The starting design is an 86-residue minibinder set against an ATP-binding cassette domain-containing protein from Coriobacteriia. All structures and binding effects here come from computation, not measurement.

Target sequence: MENPAFLPSRSGKENLELLASINNRIGSEQIEQVIAMVGLDPHDRRPFKKYSLGMKQRLGIAAAIMESPDIVLLDEPTNALDSSGVTMVKRVVAAQRARGATVVLTCHDREILYELADEVYAMAEGRIQSHMILKGAIKDANHA

Starting binder: SKETALFLADIAEALAEGKSDLRQISVEGKDGTPYEIAMVLKKKPKKKPKSVSLFVGENNAVFRFTPKDGKSLDFSAIKKAVAEAQ

This is the structural model for those sequences.
Amino acid sequence: MENPAFLPSRSGKENLELLASINNRIGSEQIEQVIAMVGLDPHDRRPFKKYSLGMKQRLGIAAAIMESPDIVLLDEPTNALDSSGVTMVKRVVAAQRARGATVVLTCHDREILYELADEVYAMAEGRIQSHMILKGAIKDANHA
Amino acid sequence: SKETALFLADIAEALAEGKSDLRQISVEGKDGTPYEIAMVLKKKPKKKPKSVSLFVGENNAVFRFTPKDGKSLDFSAIKKAVAEAQ
């Protein structure tokens, strides 16, 4: 499948519409909803090239989730985001969980990670070192 | 980073194969940096997943994989795309 770059001269909504046209599974209403979910204005006509780094990251997250994938992988999704952006990532993860998707993410902020996760795996030296189940259970001795 | 993104793709592959013990997954190219991976599951999947997306926060790269009807996900192609995008 494709990893097309966003077009610098097009708005966020126009970019998502172009990407969505590849599969033709969602329309303008769904695209506006996902733009709003990531904290962007779906009616903002500014071109992508004028987006701040945080706005560009929000649009990328919108693109990743807009077609309701079965597995959502998020590598440091809070990078370059302020506290309002962290709140947005929590909202995005909750929405994916609610629709039954599997979400796997990395996050350097342990408080955020432990707030979001059902299960946490610690990684070191190219391997998973430990595993902890958080919800509905006594905390595992593997939690360091 | 590219290594972390490839590791997430390895996790996605193991989940697609129905594996529940992820401790045997390893990542080539050791940098030694410890980090934590969160997994948010509603319940164990009973069907093979048909779509995967990946967002990379370091460079805002987005990968979307939805094979044609009747075809399964090709994780070798997914990992190759991630590796080539840097």

The binder's first strand pairs with target V103–L105 and E119–M123, and its second with target I71–D75. Its first helix covers target I71, L73, V104 and T106, while its third strand rests on target Q57–A64. Each step mutates the reference, the best binder so far.

## Step 1: R23K + K30E + V62I

With R23K + K30E + V62I, the modelled complex seems about as tightly bound. Binder I62 keeps valine's contacts with target G60, A63 and A64 and adds F6, suggesting room for a larger hydrophobic group. Binder K23 settles against target H131, while E30 finds no stable partner. The starting design remains the reference.

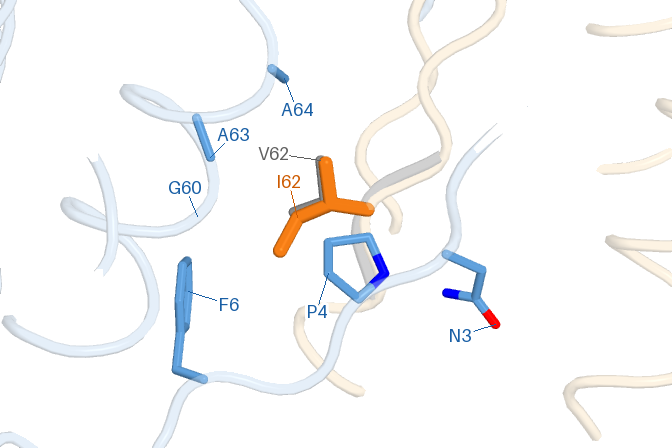
V62I near target F6, G60, A63 and A64, with the old side chain gray, the new one orange and target residues blue. Only one of the repeated predictions is pictured each time, with dashes for its possible hydrogen bonds; the text goes by what most predictions agree on, which may be fewer bonds.

## Step 2: A5R + L54K + N60Q

Carrying A5R + L54K + N60Q, the binder is predicted to be far weaker than the reference. Binder K54 still lies on target L73, but putting a charge against that hydrophobic side chain is plausibly costly. Binder Q60 hydrogen-bonds to target Q57, and R5 has no lasting contact. None is kept.

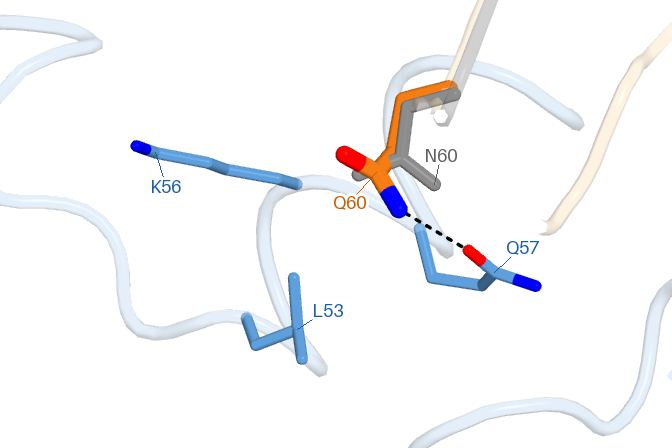
N60Q beside target L53, K56 and Q57.

## Step 3: A9L + Y35V + M39I

Relative to the reference, A9L + Y35V + M39I is predicted to bind better. Binder L9 rests on target L73, which alanine only grazed, and I39 adds target V104. Binder V35 preserves tyrosine's contacts with target T106 and M123. Fuller hydrophobic coverage and strand-friendly, beta-branched residues may both help, though their shares cannot be separated. This becomes the reference.

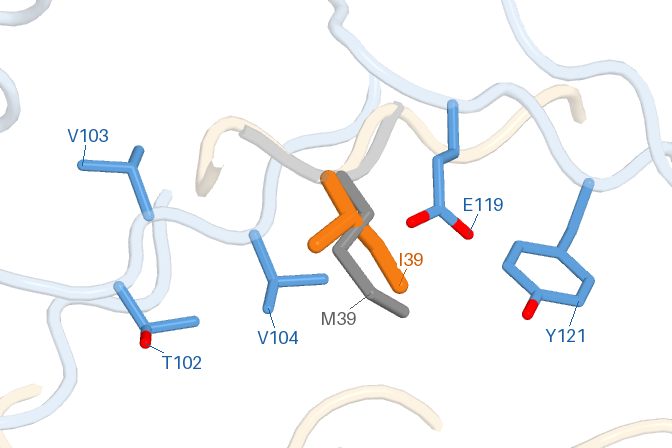
M39I among target V104, E119 and Y121.

## Step 4: L41N + K42R

The predicted affinity conferred by L41N + K42R exceeds that of the reference. Binder N41 adds hydrogen bonds to target A101 and T102 and leans on R97. Where lysine made little contact, binder R42 forms a salt bridge with target E119 and a hydrogen bond to Y121. Polar links seem to suit this end of the strand, even as binder I39 loses target V104. Both mutations join the reference.

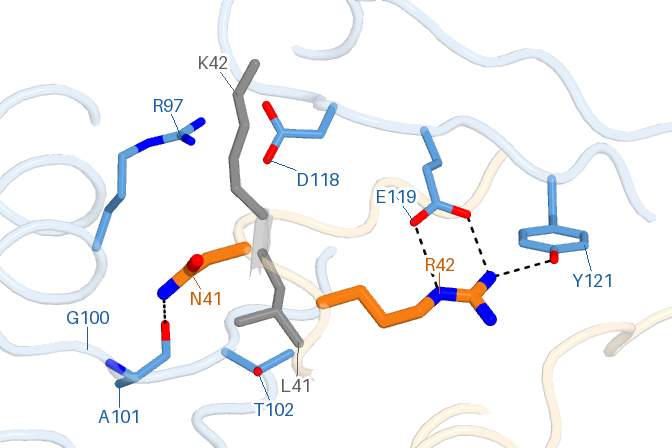
L41N and K42R with target R97, A101, T102, E119 and Y121.

## Step 5: I25L + K30E + R64N

I25L + K30E + R64N modifies the binder, and its predicted affinity holds steady. Binder N64 trades arginine's contacts with target L19 and E67 for a hydrogen bond to the target A63 backbone, so the E67 salt bridge appears dispensable. Binder L25 stays peripheral, and E30 leaves target G126. The reference stands.

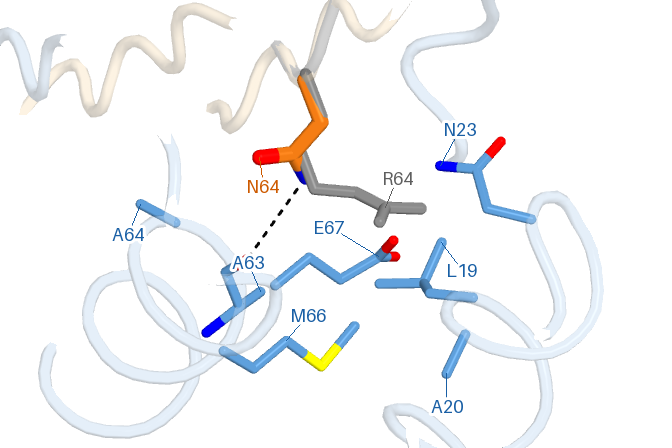
R64N near target L19, A63 and E67.

## Step 6: T4V + A38D + F55L

Computed binding strength for the T4V + A38D + F55L variant is lower than for the reference. Binder D38 keeps its strand pairing but puts a carboxylate against hydrophobic target L105, L113 and A117, a likely penalty. Binder V4 loses target T106, and L55 swaps target Q57 for L74. The set is dropped.

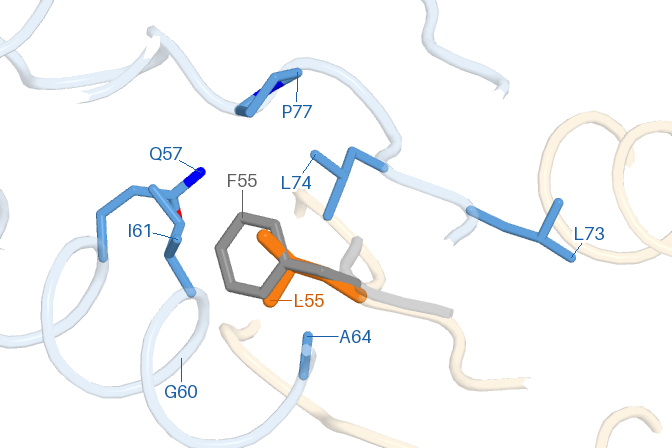
F55L among target Q57, G60, I61, L74 and P77.

## Step 7: E36S + G57S

With E36S + G57S, the modelled complex seems just as tightly bound. Binder S36 gives up glutamate's salt bridge with target R110 and hydrogen bond to Y114, while binder S57 gains hydrogen bonds to the backbone of target D75 and E76. Either the changes offset each other or the glutamate matters less than its contacts suggest. Neither is kept.

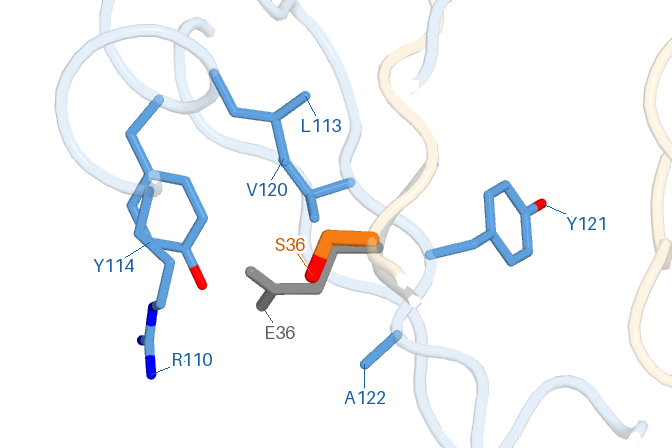
E36S facing target R110, L113 and Y114.

## Step 8: R23K + A38G

Carrying R23K + A38G, the binder is predicted to be about as strong as the reference. Binder G38 loses alanine's side-chain packing but retains backbone pairing with target L105, which may be what counts most here. Binder K23 withdraws from target Y121 and only brushes I128. The reference is unchanged.

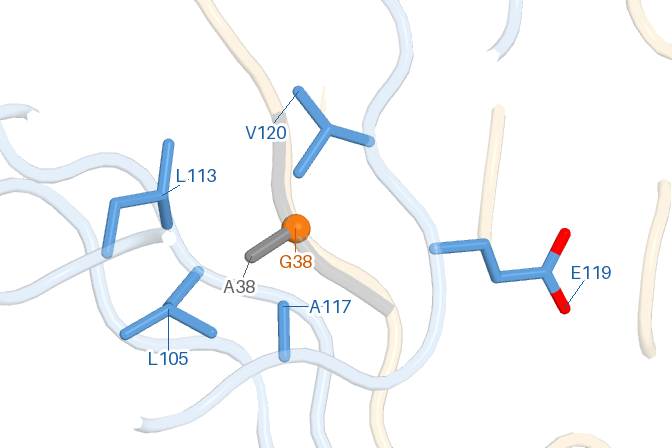
A38G beside target L105, L113 and A117.

## Step 9: E3D + G57S

Relative to the reference, E3D + G57S is expected to bind about the same. Binder position 3 has no stable target contact either way. Binder S57 again bonds to target D75 and E76 but loses glycine's bond to N79. This looks like an even exchange, which makes a large hidden cost for E36S in step 7 less likely. Neither mutation carries forward.

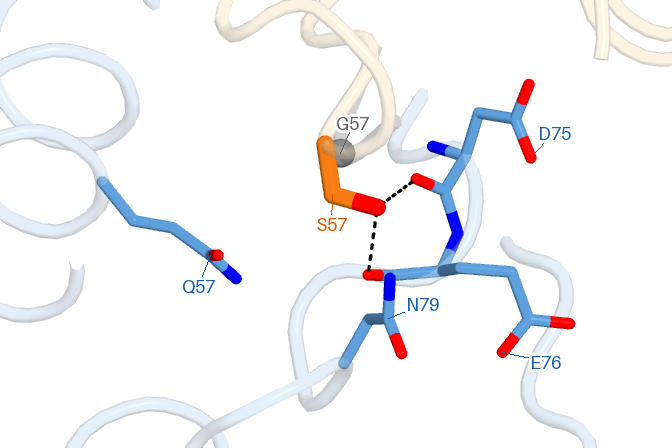
G57S near target D75, E76 and N79.

## Step 10: V40M + P49N + R64M

The predicted affinity conferred by V40M + P49N + R64M roughly equals that of the reference. Binder M40 leaves target V93 but reaches L105, L116 and A117, so this site seems to accept a longer nonpolar chain. Binder N49 loses proline's packing on target D70 and I71, and M64 shifts to target E2 and M66. The reference stays.

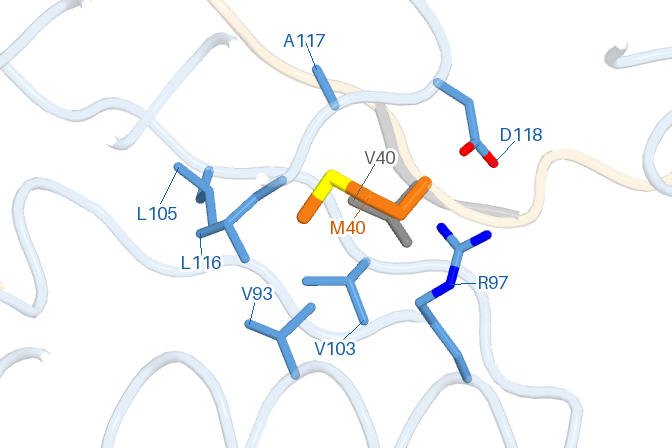
V40M among target V93, V103, L105, L116 and A117.

## Step 11: F55W + R64Y

F55W + R64Y alters the binder, and its computed affinity holds steady. Binder W55 meets the same target residues as phenylalanine, so the larger ring appears to add little. Binder Y64 lies against target E67 and P69, again suggesting that the salt bridge is optional. Neither is adopted.

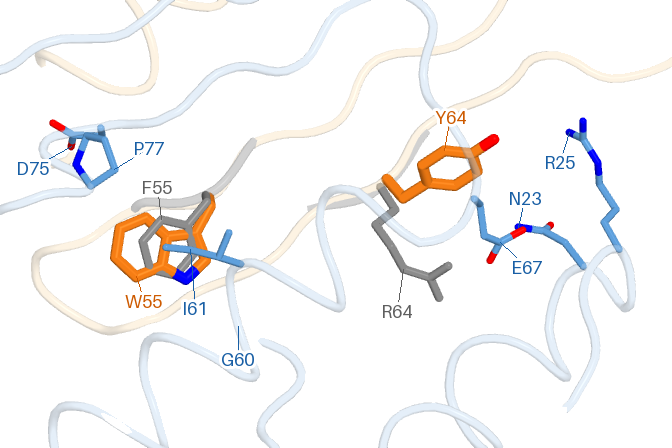
F55W and R64Y with target G60, I61, E67 and P77.

## Step 12: V40D + F55T + V62A

Predicted binding strength for the V40D + F55T + V62A variant is far lower than for the reference. Binder D40 forms a salt bridge with target R97, but loses V93 and sits near the like charge of D118. Binder T55 gives up the ring's packing on target Q57, G60, I61 and P77, and A62 loses target G60. Lost hydrophobic contact and repulsion probably combine. All are discarded.

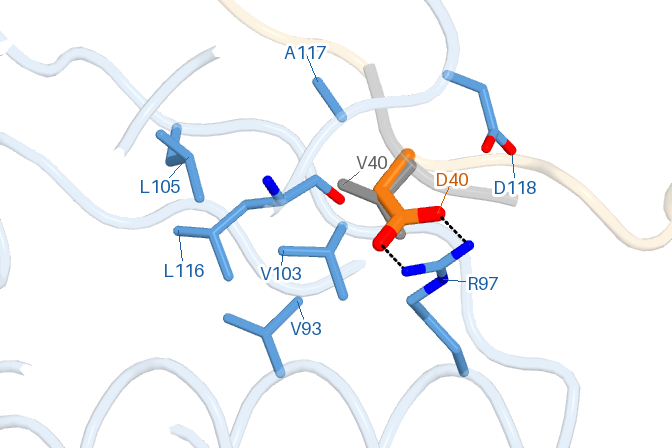
V40D near target V93, R97 and D118.

## Step 13: I11V + V27T + F55L

With I11V + V27T + F55L, the modelled complex seems as tightly bound as the reference. Binder V11 still touches target V104, and T27 keeps its backbone bond to target G126. Binder L55 covers target G60, I61, L74 and P77. Leucine thus seems adequate here, pointing to A38D or T4V for the decline in step 6. The reference holds.

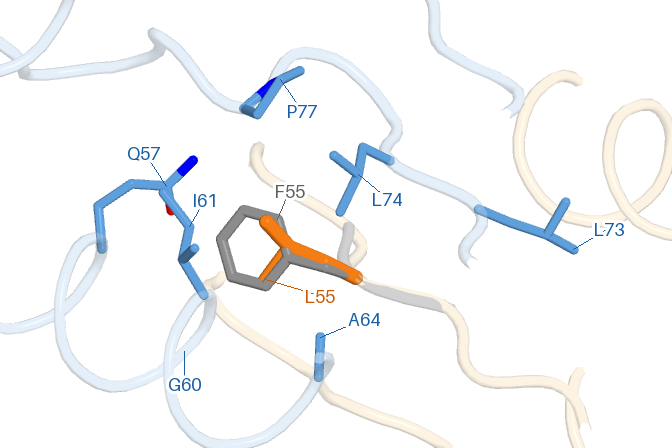
F55L against target G60, I61, L74 and P77.

## Step 14: K43L + S53D

Carrying K43L + S53D, the binder is predicted to be on a par with the reference. Binder D53 loses serine's hydrogen bond to target A64 but preserves pairing with I71 and L73, which may explain the tolerance. Binder L43 exchanges contact with target G100 for a backbone bond to T102. Neither is retained.

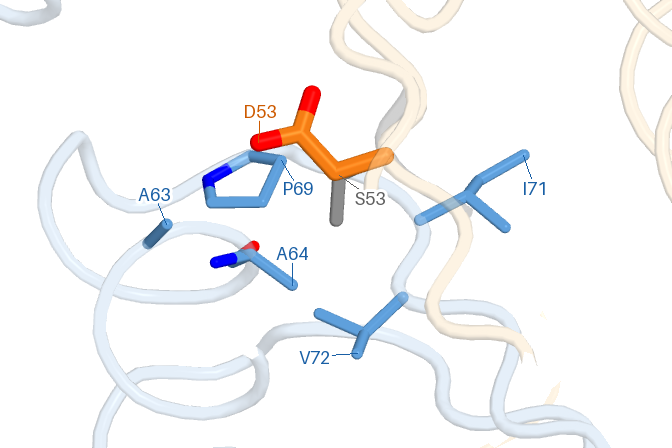
S53D beside target A64, P69 and I71.

## Step 15: I37N + R42T

Relative to the reference, I37N + R42T is predicted to bind worse. Binder N37, less suited to a strand than isoleucine, loses backbone pairing with target Y121. Binder T42 lacks arginine's links to target E119 and Y121. Either loss could loosen this strand, and both mutations are dropped.

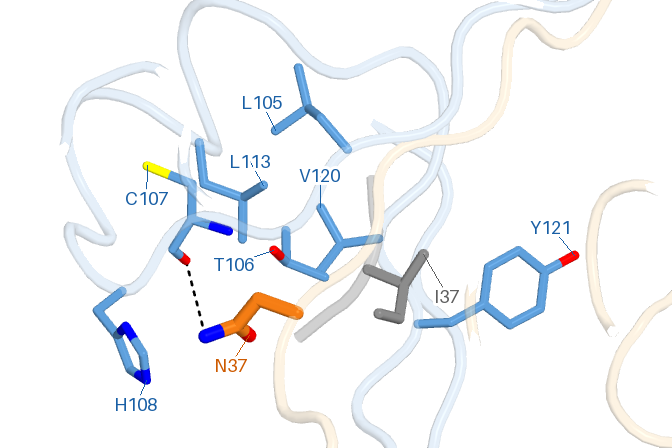
I37N near target L113, V120 and Y121.

## Step 16: A38G + K43V

The expected affinity conferred by A38G + K43V is about equal to that of the reference. Binder G38 again keeps its backbone bond to target L105, and V43 moves from target G100 onto I71 and T102. An absent side chain at binder position 38 seems easier to accommodate than a charged one. The reference remains.

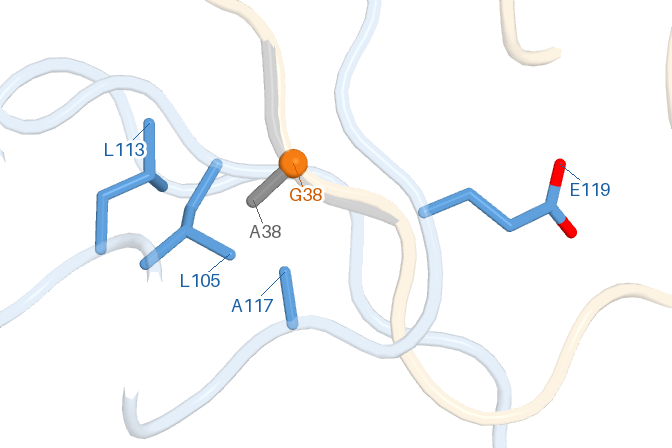
A38G with target L105, L113 and A117.

## Step 17: L8Q + E36P

L8Q + E36P changes the binder, and its predicted affinity falls. Binder Q8 gains hydrogen bonds to the backbone of target L74 and V104, but brings a polar amide onto L73. Binder P36 keeps only target L113. Since serine was tolerated there, proline's backbone restriction or the lost leucine is a likelier cause than the missing salt bridge. Neither is kept.

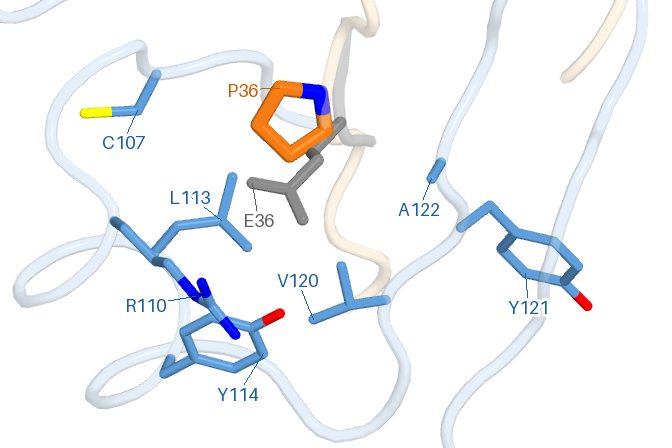
E36P facing target R110, L113 and Y114.

## Step 18: A12L + P34I + R42E

Computed binding strength for the A12L + P34I + R42E variant is far lower than for the reference. Binder E42 abandons target E119 and Y121 for R97, as might be expected when an acid replaces the partner of another acid. Binder L12 still meets target I71 and L73, though its bulk may disturb the helix, whose I11 loses target V104. Binder I34 only skims target A124. The set is discarded.

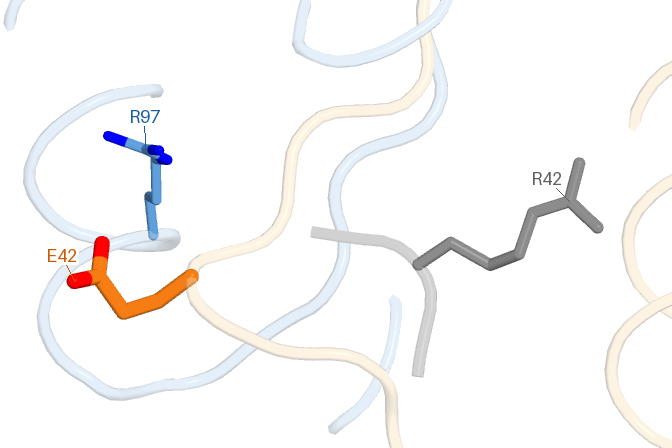
R42E beside target R97, with the old binder laid onto the new pose.

## What the target wants

The best design is that of step 4, carrying A9L + Y35V + M39I + L41N + K42R, and it is predicted to bind better than the start.

Final binder: SKETALFLLDIAEALAEGKSDLRQISVEGKDGTPVEIAIVNRKKPKKKPKSVSLFVGENNAVFRFTPKDGKSLDFSAIKKAVAEAQ

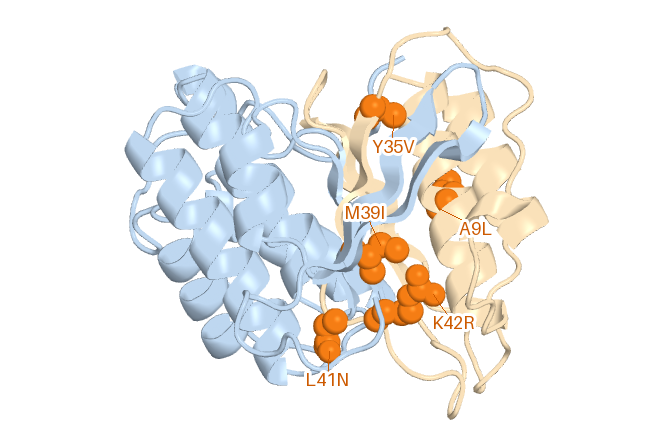
The final complex, with the target pale blue, the binder pale orange and side chains that differ from the start as orange spheres.

The predictions favor intact backbone pairing along binder positions 35–40 and 51–57, backed by hydrophobic side chains. Binder positions 8, 9 and 54 suit leucine against target L73, and 35, 37 and 39 suit valine or isoleucine. Position 38 does best small and uncharged, 40 accepts valine or methionine, and 55 accepts leucine or an aromatic ring. At the end of the first strand, the favored pair is asparagine at 41 and arginine at 42, the latter facing target E119. Binder positions 23, 30, 43 and 64 appear permissive.

The predictions argue against charges at binder positions 38, 40 and 54, an acid at 42, a small polar residue at 55, and strand-disrupting residues at 36 or 37. Each came with other mutations, so these cautions are inferences.